A binder for this tetratricopeptide repeat protein from Methanobrevibacter has to cover a helical surface where greasy methionines lie among polar and charged side chains. Burying the methionines is generally favorable, but charged groups that lose their water need new partners. The structures and binding outcomes described here all come from computer prediction, and none is measured.

Target sequence: MGLTDKIFKKEEEKSSREVGSNFDKSDAEKIFDALYRVEAKEKRQVSENMQKGLNQVKDISDLMNKGQSLMMSDKLDDAIPVFKQILAINPDNGEAYTCLADIYNLQDDRQNEISILKSAIQNIKSDGKTKNELMKRLKELNN

Starting nanobody: QVQLQESGGGLVQPGGSLRLSCAASGTTDILRFMGWYRQAPGKERELVASIAYNGRTYYAESVEGRFTISRDNVKNTLYLQMNSLKPEDTAMYYCRDLRTNSWGQGTQVTVSS

Folding the sequences together gives this model.
Amino acid sequence: MGLTDKIFKKEEEKSSREVGSNFDKSDAEKIFDALYRVEAKEKRQVSENMQKGLNQVKDISDLMNKGQSLMMSDKLDDAIPVFKQILAINPDNGEAYTCLADIYNLQDDRQNEISILKSAIQNIKSDGKTKNELMKRLKELNN
Amino acid sequence: QVQLQESGGGLVQPGGSLRLSCAASGTTDILRFMGWYRQAPGKERELVASIAYNGRTYYAESVEGRFTISRDNVKNTLYLQMNSLKPEDTAMYYCRDLRTNSWGQGTQVTVSS
Repeated sequence: MGLTDKIFKKEEEKSSREVGSNFDKSDAEKIFDALYRVEAKEKRQVSENMQKGLNQVKDISDLMNKGQSLMMSDKLDDAIPVFKQILAINPDNGEAYTCLADIYNLQDDRQNEISILKSAIQNIKSDGKTKNELMKRLKELNN
Repeated sequence: QVQLQESGGGLVQPGGSLRLSCAASGTTDILRFMGWYRQAPGKERELVASIAYNGRTYYAESVEGRFTISRDNVKNTLYLQMNSLKPEDTAMYYCRDLRTNSWGQGTQVTVSS
């Protein structure tokens, strides 16, 4: 537990202190108030960043479900922007590239299939298995 | 070139159960994005259930809670477990591999007293 945490606990215990008009604070109180605001701002920012990341994971999961349902219902034109939105949020999402390549293949759209496969090879970092499968698929299209 | 063969259909009484199988052959690819469709006489073919690349499943509202889709990547086989069957489930059932747009020839399911 760091110094900043101890400062927060002390301020919490003094939360019932009446807030009057503009009164002079001691230098120590001014320093504690400043450190408290910095610590609270940092904790708030970390919590907001974590919630933003969790929201993005949920958003991608919902979009993936929607896009795959559209694919299986043969609503391919409607599915394309859904998967492109996934890639706008996370360009490392291998499944979205795979689904877009499948859509373009079903549409006989060789130009876009090649384009999305090249994009996948450039942007996929964490899913080597999917990247390798898409590289093989691109090689087959160029033969 | 994926070739798909359905089996496991038949005649069953209302409330009964059947398990359909869809065996893939003709390629070494693992079945990854697959679905079951059905077509009743005089109706359009409809999606019943699907399983995506990461194992995520989808079910039509009419079968949710009664049907379960699964796959065995070792056997390259897709399954549809159908419980609490109703006369409305009577149809020809087809499996489909989405990547190759390959379809099986279908297996008939008839739910009748």

Each variant is made from the best design so far, called the parent, and compared with it.

What does R99G do in the binder's CDR3? The variant is predicted to bind worse. R99 rests against target D102, and its backbone hydrogen-bonds to target N105, whereas glycine only grazes them. Losing the side chain probably both removes contact surface and loosens the loop.

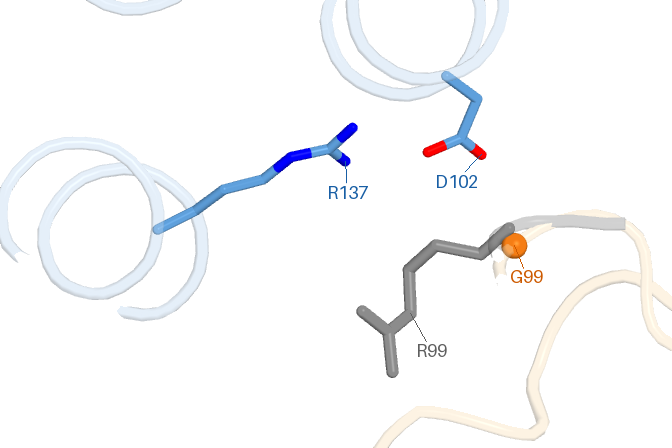
R99G is shown with target D102 and R137; in all close-ups, the old side chain is gray, the new one orange and target residues blue. Throughout, dashed lines are the polar contacts of just the one model drawn; the text follows the consensus of the predictions, so the two can differ.

How does F33I/R56N, spanning CDR1 and CDR2, fare? Computed binding goes down. Binder F33 lies against target Q68, M71 and M72, while isoleucine reaches only the methionines. Binder R56 touches target M64, hydrogen-bonds to N65 and Q68 and forms a salt bridge with E95; asparagine merely brushes M72.

Elsewhere, binder R32 gains a salt bridge to E95, and binder Y53 loses its contact with target T98 and its hydrogen bond to D102. Either mutation could be responsible.

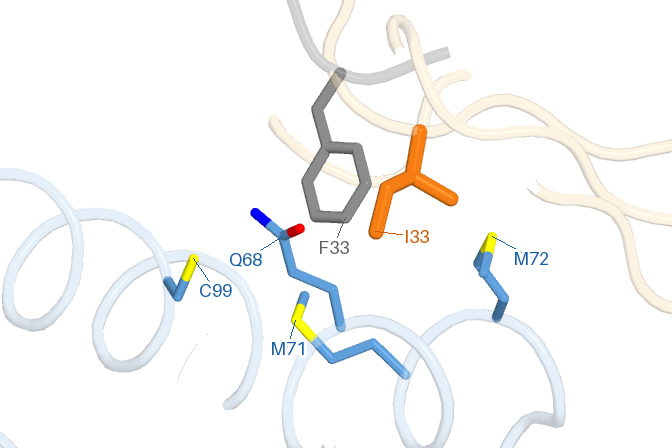
F33I is shown with target Q68, M71, M72 and C99.

What happens when Y53F removes a hydroxyl from CDR2? The variant comes out behind in the prediction. Y53 lies along target E95, T98, C99 and D102 and hydrogen-bonds to D102, but phenylalanine only skims target K129. Binder Y58 gains contact with target S69, while binder R99 loses its hold on D102 and N105. The hydroxyl seems to anchor the ring in this acidic patch.

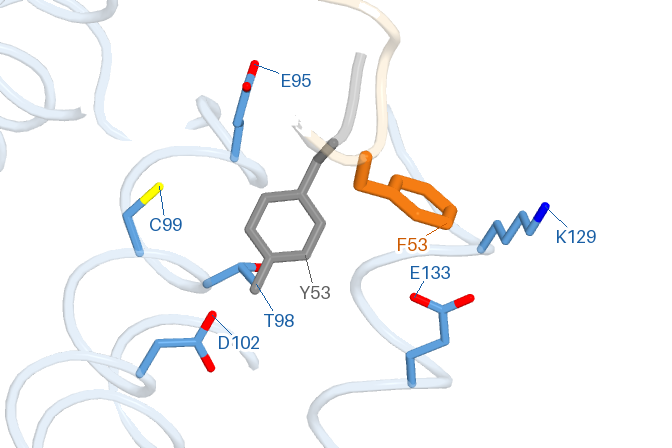
Y53F appears among target E95, T98, C99, D102, K129 and E133.

What about S50Q/R96N, in CDR2 and CDR3? Computed binding falls sharply, and the nanobody has no reliable placement. In the parent, binder S50 touches target M72 and binder R96 forms a salt bridge with target D74. Losing that charge pair may matter, as may fitting a longer polar side chain beside methionine, but the effects cannot be separated.

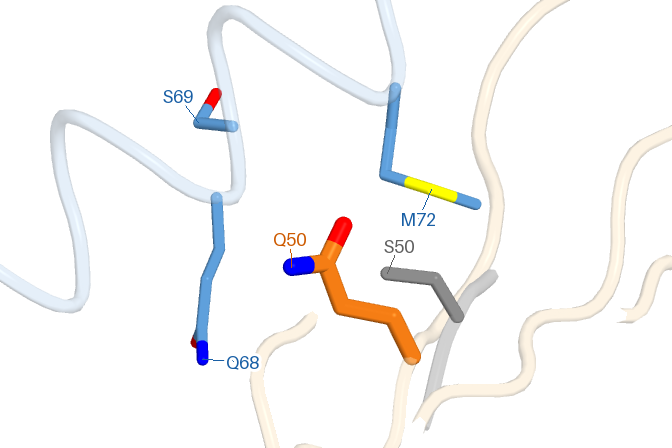
S50Q is drawn beside target Q68, S69 and M72.

How does S50F/N54H, within CDR2, compare? It is predicted to bind better and becomes the parent. Where serine meets only target M72, F50 also covers Q68 and S69, plausibly burying more of the helix. H54 keeps the asparagine's contact with target E95 but not its hydrogen bond. Binder R32 now sits near the like-charged target K129, and binder R99 loses its backbone hydrogen bond to N105. This variant alone cannot assign credit to either mutation.

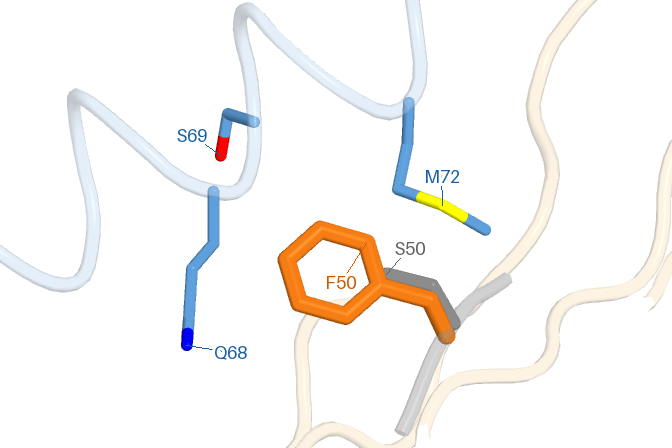
S50F is drawn beside target Q68, S69 and M72.

What does F33I/R56N do on this parent? It comes out far behind in the prediction. I33 retains only target M72. N56 scarcely reaches target N65, giving up the arginine's contact with M64, hydrogen bond to Q68 and salt bridge with E95. The nanobody shifts, and its Y53 leaves E95, suggesting that the shorter side chains cannot hold the original arrangement.

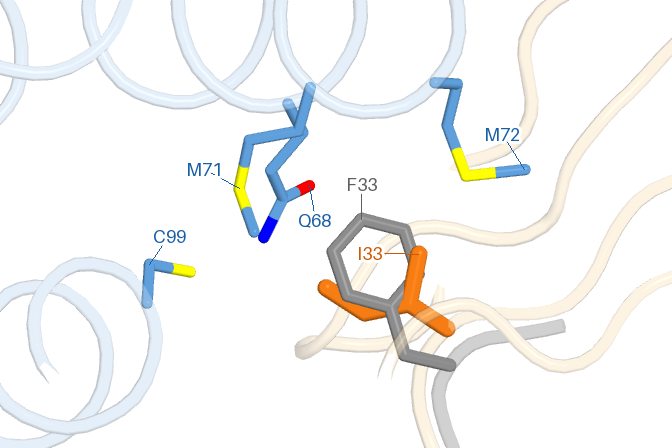
F33I appears with target Q68, M71, M72 and C99.

And R99G on this parent? Computed binding drops steeply, with no dependable bound arrangement. Here R99 forms a salt bridge with target D102, despite lying near the positive target R137. Glycine cannot make that bridge and adds flexibility, either of which could contribute to the loss.

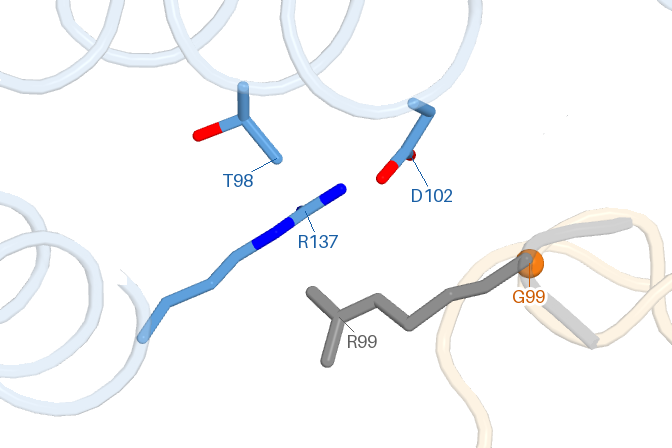
R99G, with the variant laid onto the parent's pose, is shown near target T98, D102 and R137.

What follows from R56F in CDR2? The variant is predicted to bind far worse, and its position on the target is uncertain. A phenyl ring could in principle suit target M64, but it cannot replace the arginine's polar links to Q68 and E95. Hydrophobic bulk alone appears insufficient here.

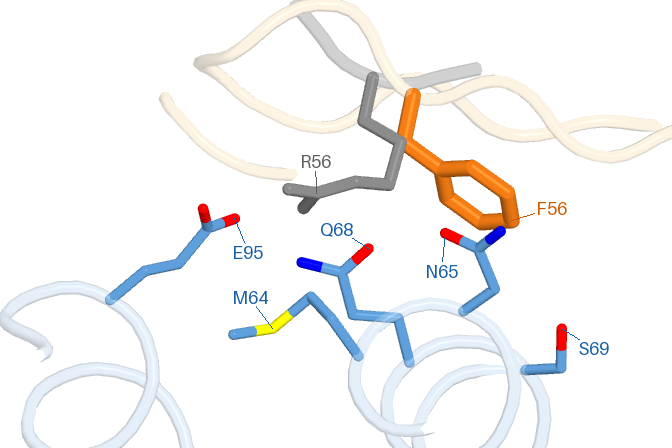
R56F is shown with target M64, N65, Q68, S69 and E95.

How does F33W in CDR1 turn out? It falls far behind in the prediction, leaving no trustworthy model of the complex. Phenylalanine fits against target Q68, M71 and M72, and the larger indole may be too big for that space.

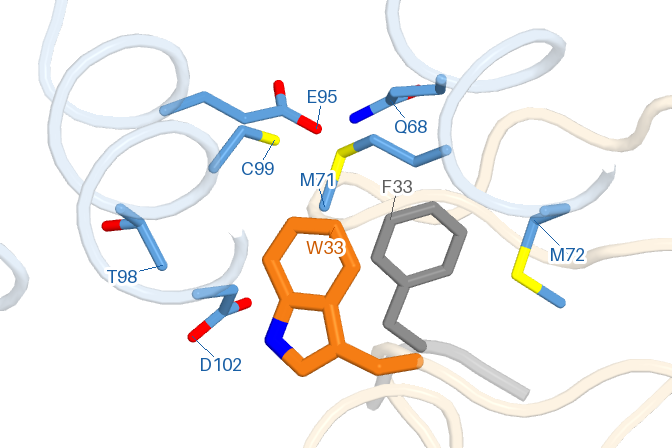
F33W, with the variant laid onto the parent's pose, appears among target residues including Q68, M71, M72 and C99.

What does F33M do at the same position? Computed binding goes down. Methionine meets the same target residues, Q68, M71 and M72, and binder Y58 gains contact with S69, so the contacts do not explain the loss. A flat, rigid ring may simply fit better than a flexible chain.

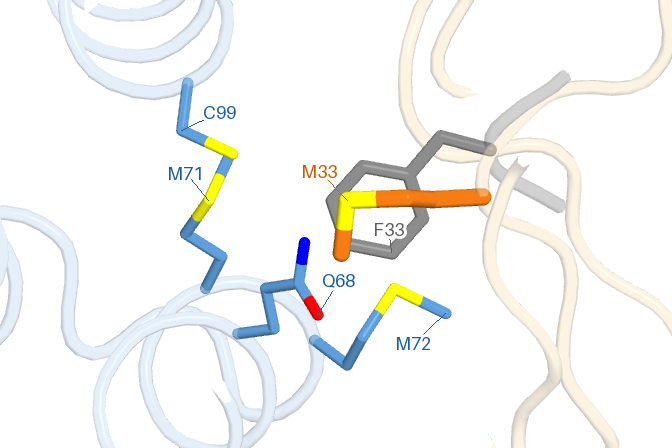
F33M is drawn with target Q68, M71, M72 and C99.

What happens with R56N alone? The variant is predicted to bind much worse. The nanobody docks differently, with N56 touching target T98 and hydrogen-bonding to D102, in place of the arginine's partners M64, Q68 and E95. A large loss therefore does not require F33I. Together with R56F, this suggests that the position needs arginine's combination of reach and charge.

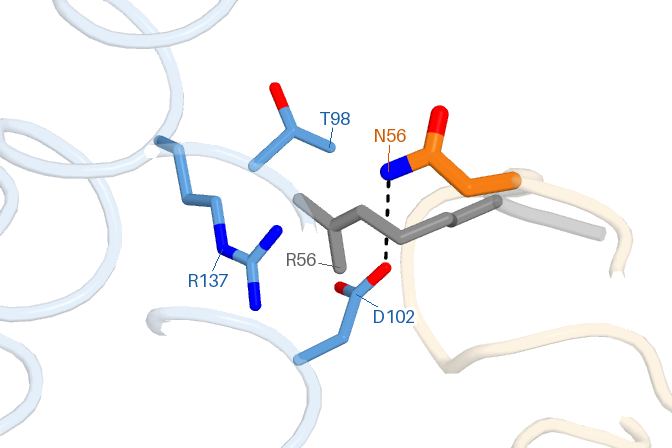
R56N, with the old binder laid onto the new pose, is shown near target T98, D102 and R137.

How does R32Y in CDR1 fare? Computed binding goes down a long way, and the nanobody cannot be placed with confidence. The parent's R32 forms a salt bridge with target E133 while sitting near the positive K129. Tyrosine both removes the charge and adds a broad ring, and this variant cannot tell those effects apart.

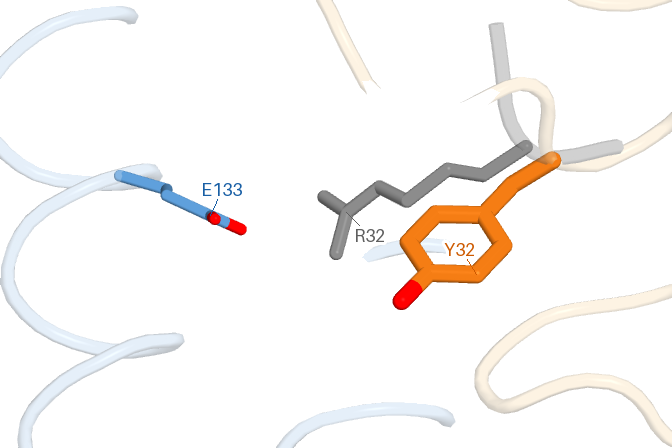
R32Y, with the variant laid onto the parent's pose, appears beside target E133.

What does Y58N do in CDR2? It comes out ahead in the prediction and is carried forward into a new parent. Tyrosine only grazes target S69, and asparagine makes similarly faint contact with N65 and S69. These contacts do not explain the gain, though a small amide may suit this polar edge.

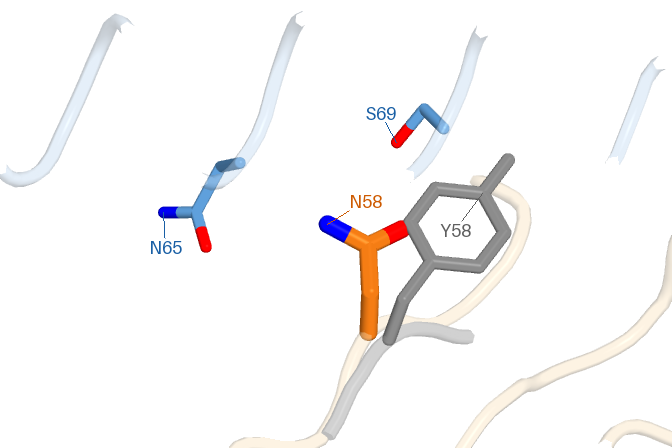
Y58N is shown with target N65 and S69.

What about R32N in CDR1? Computed binding stays about level, and the parent is kept. N32 has no persistent target contact, so both the attraction to target E133 and the repulsion from K129 disappear, perhaps offsetting each other. The salt bridge thus looks dispensable, which points to the ring as the likelier trouble in R32Y, although the parents differ.

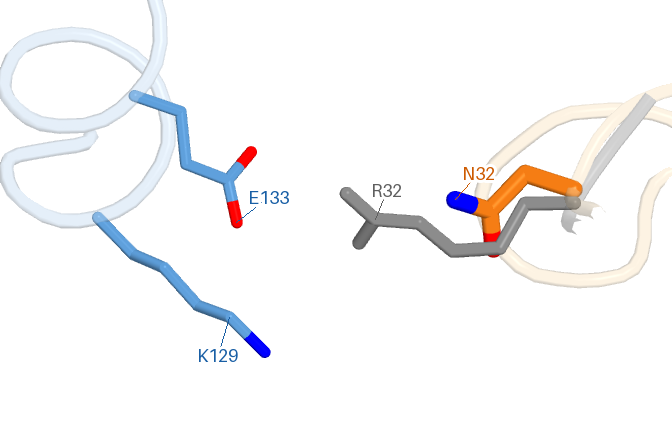
R32N is drawn with target K129 and E133.

What happens when F50S restores the starting serine in CDR2? The variant is predicted to bind worse, so F50 stays. Serine keeps target M72 but loses Q68 and S69. Binder R56 gains a hydrogen bond to target N65, while binder R96 loses one to the M72 backbone. This isolates a benefit from F50, probably its broader coverage of the helix; the separate effect of N54H remains unknown.

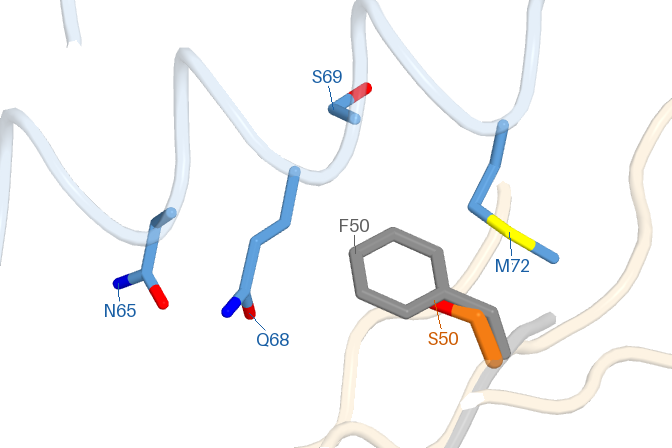
F50S appears with target N65, Q68, S69 and M72.

The best design overall is S50F/N54H/Y58N, which has a confidently modelled interface and is predicted to bind far better than the starting nanobody.

Final sequence: QVQLQESGGGLVQPGGSLRLSCAASGTTDILRFMGWYRQAPGKERELVAFIAYHGRTNYAESVEGRFTISRDNVKNTLYLQMNSLKPEDTAMYYCRDLRTNSWGQGTQVTVSS

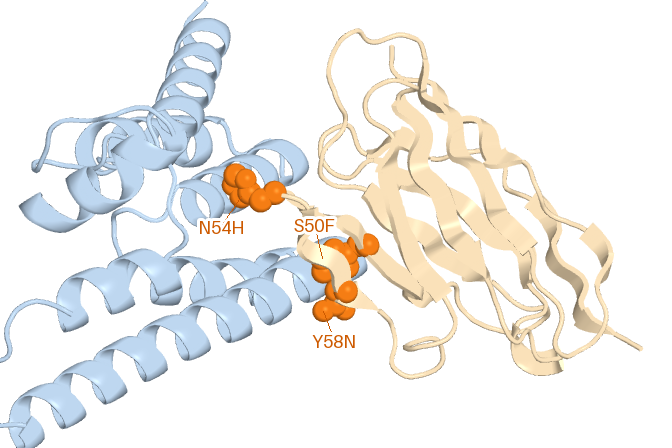
The whole final complex shows the target in pale blue and the binder in pale orange, with the S50F/N54H/Y58N side chains as orange spheres.

The predictions favor a binder that surrounds target M71 and M72 with fitted hydrophobic side chains. Phenylalanine serves best of those tried at binder positions 33 and 50, alongside framework Y37 and L47 and CDR3 L98, which make contact but are untested. For the acidic patch, the predictions favor binder Y53 with its hydroxyl and R99 with its charge, both directed at target D102. Binder R96 pairs with target D74, though its contribution is not isolated.

Arginine is also preferred at binder position 56, even though the final model retains only its contact with target M64. At the edge, binder position 58 does better with asparagine than tyrosine, and position 32 accepts arginine or asparagine. The computed results argue against tryptophan or methionine at 33, serine at 50, phenylalanine at 53, phenylalanine or asparagine at 56, tyrosine at 32 and glycine at 99.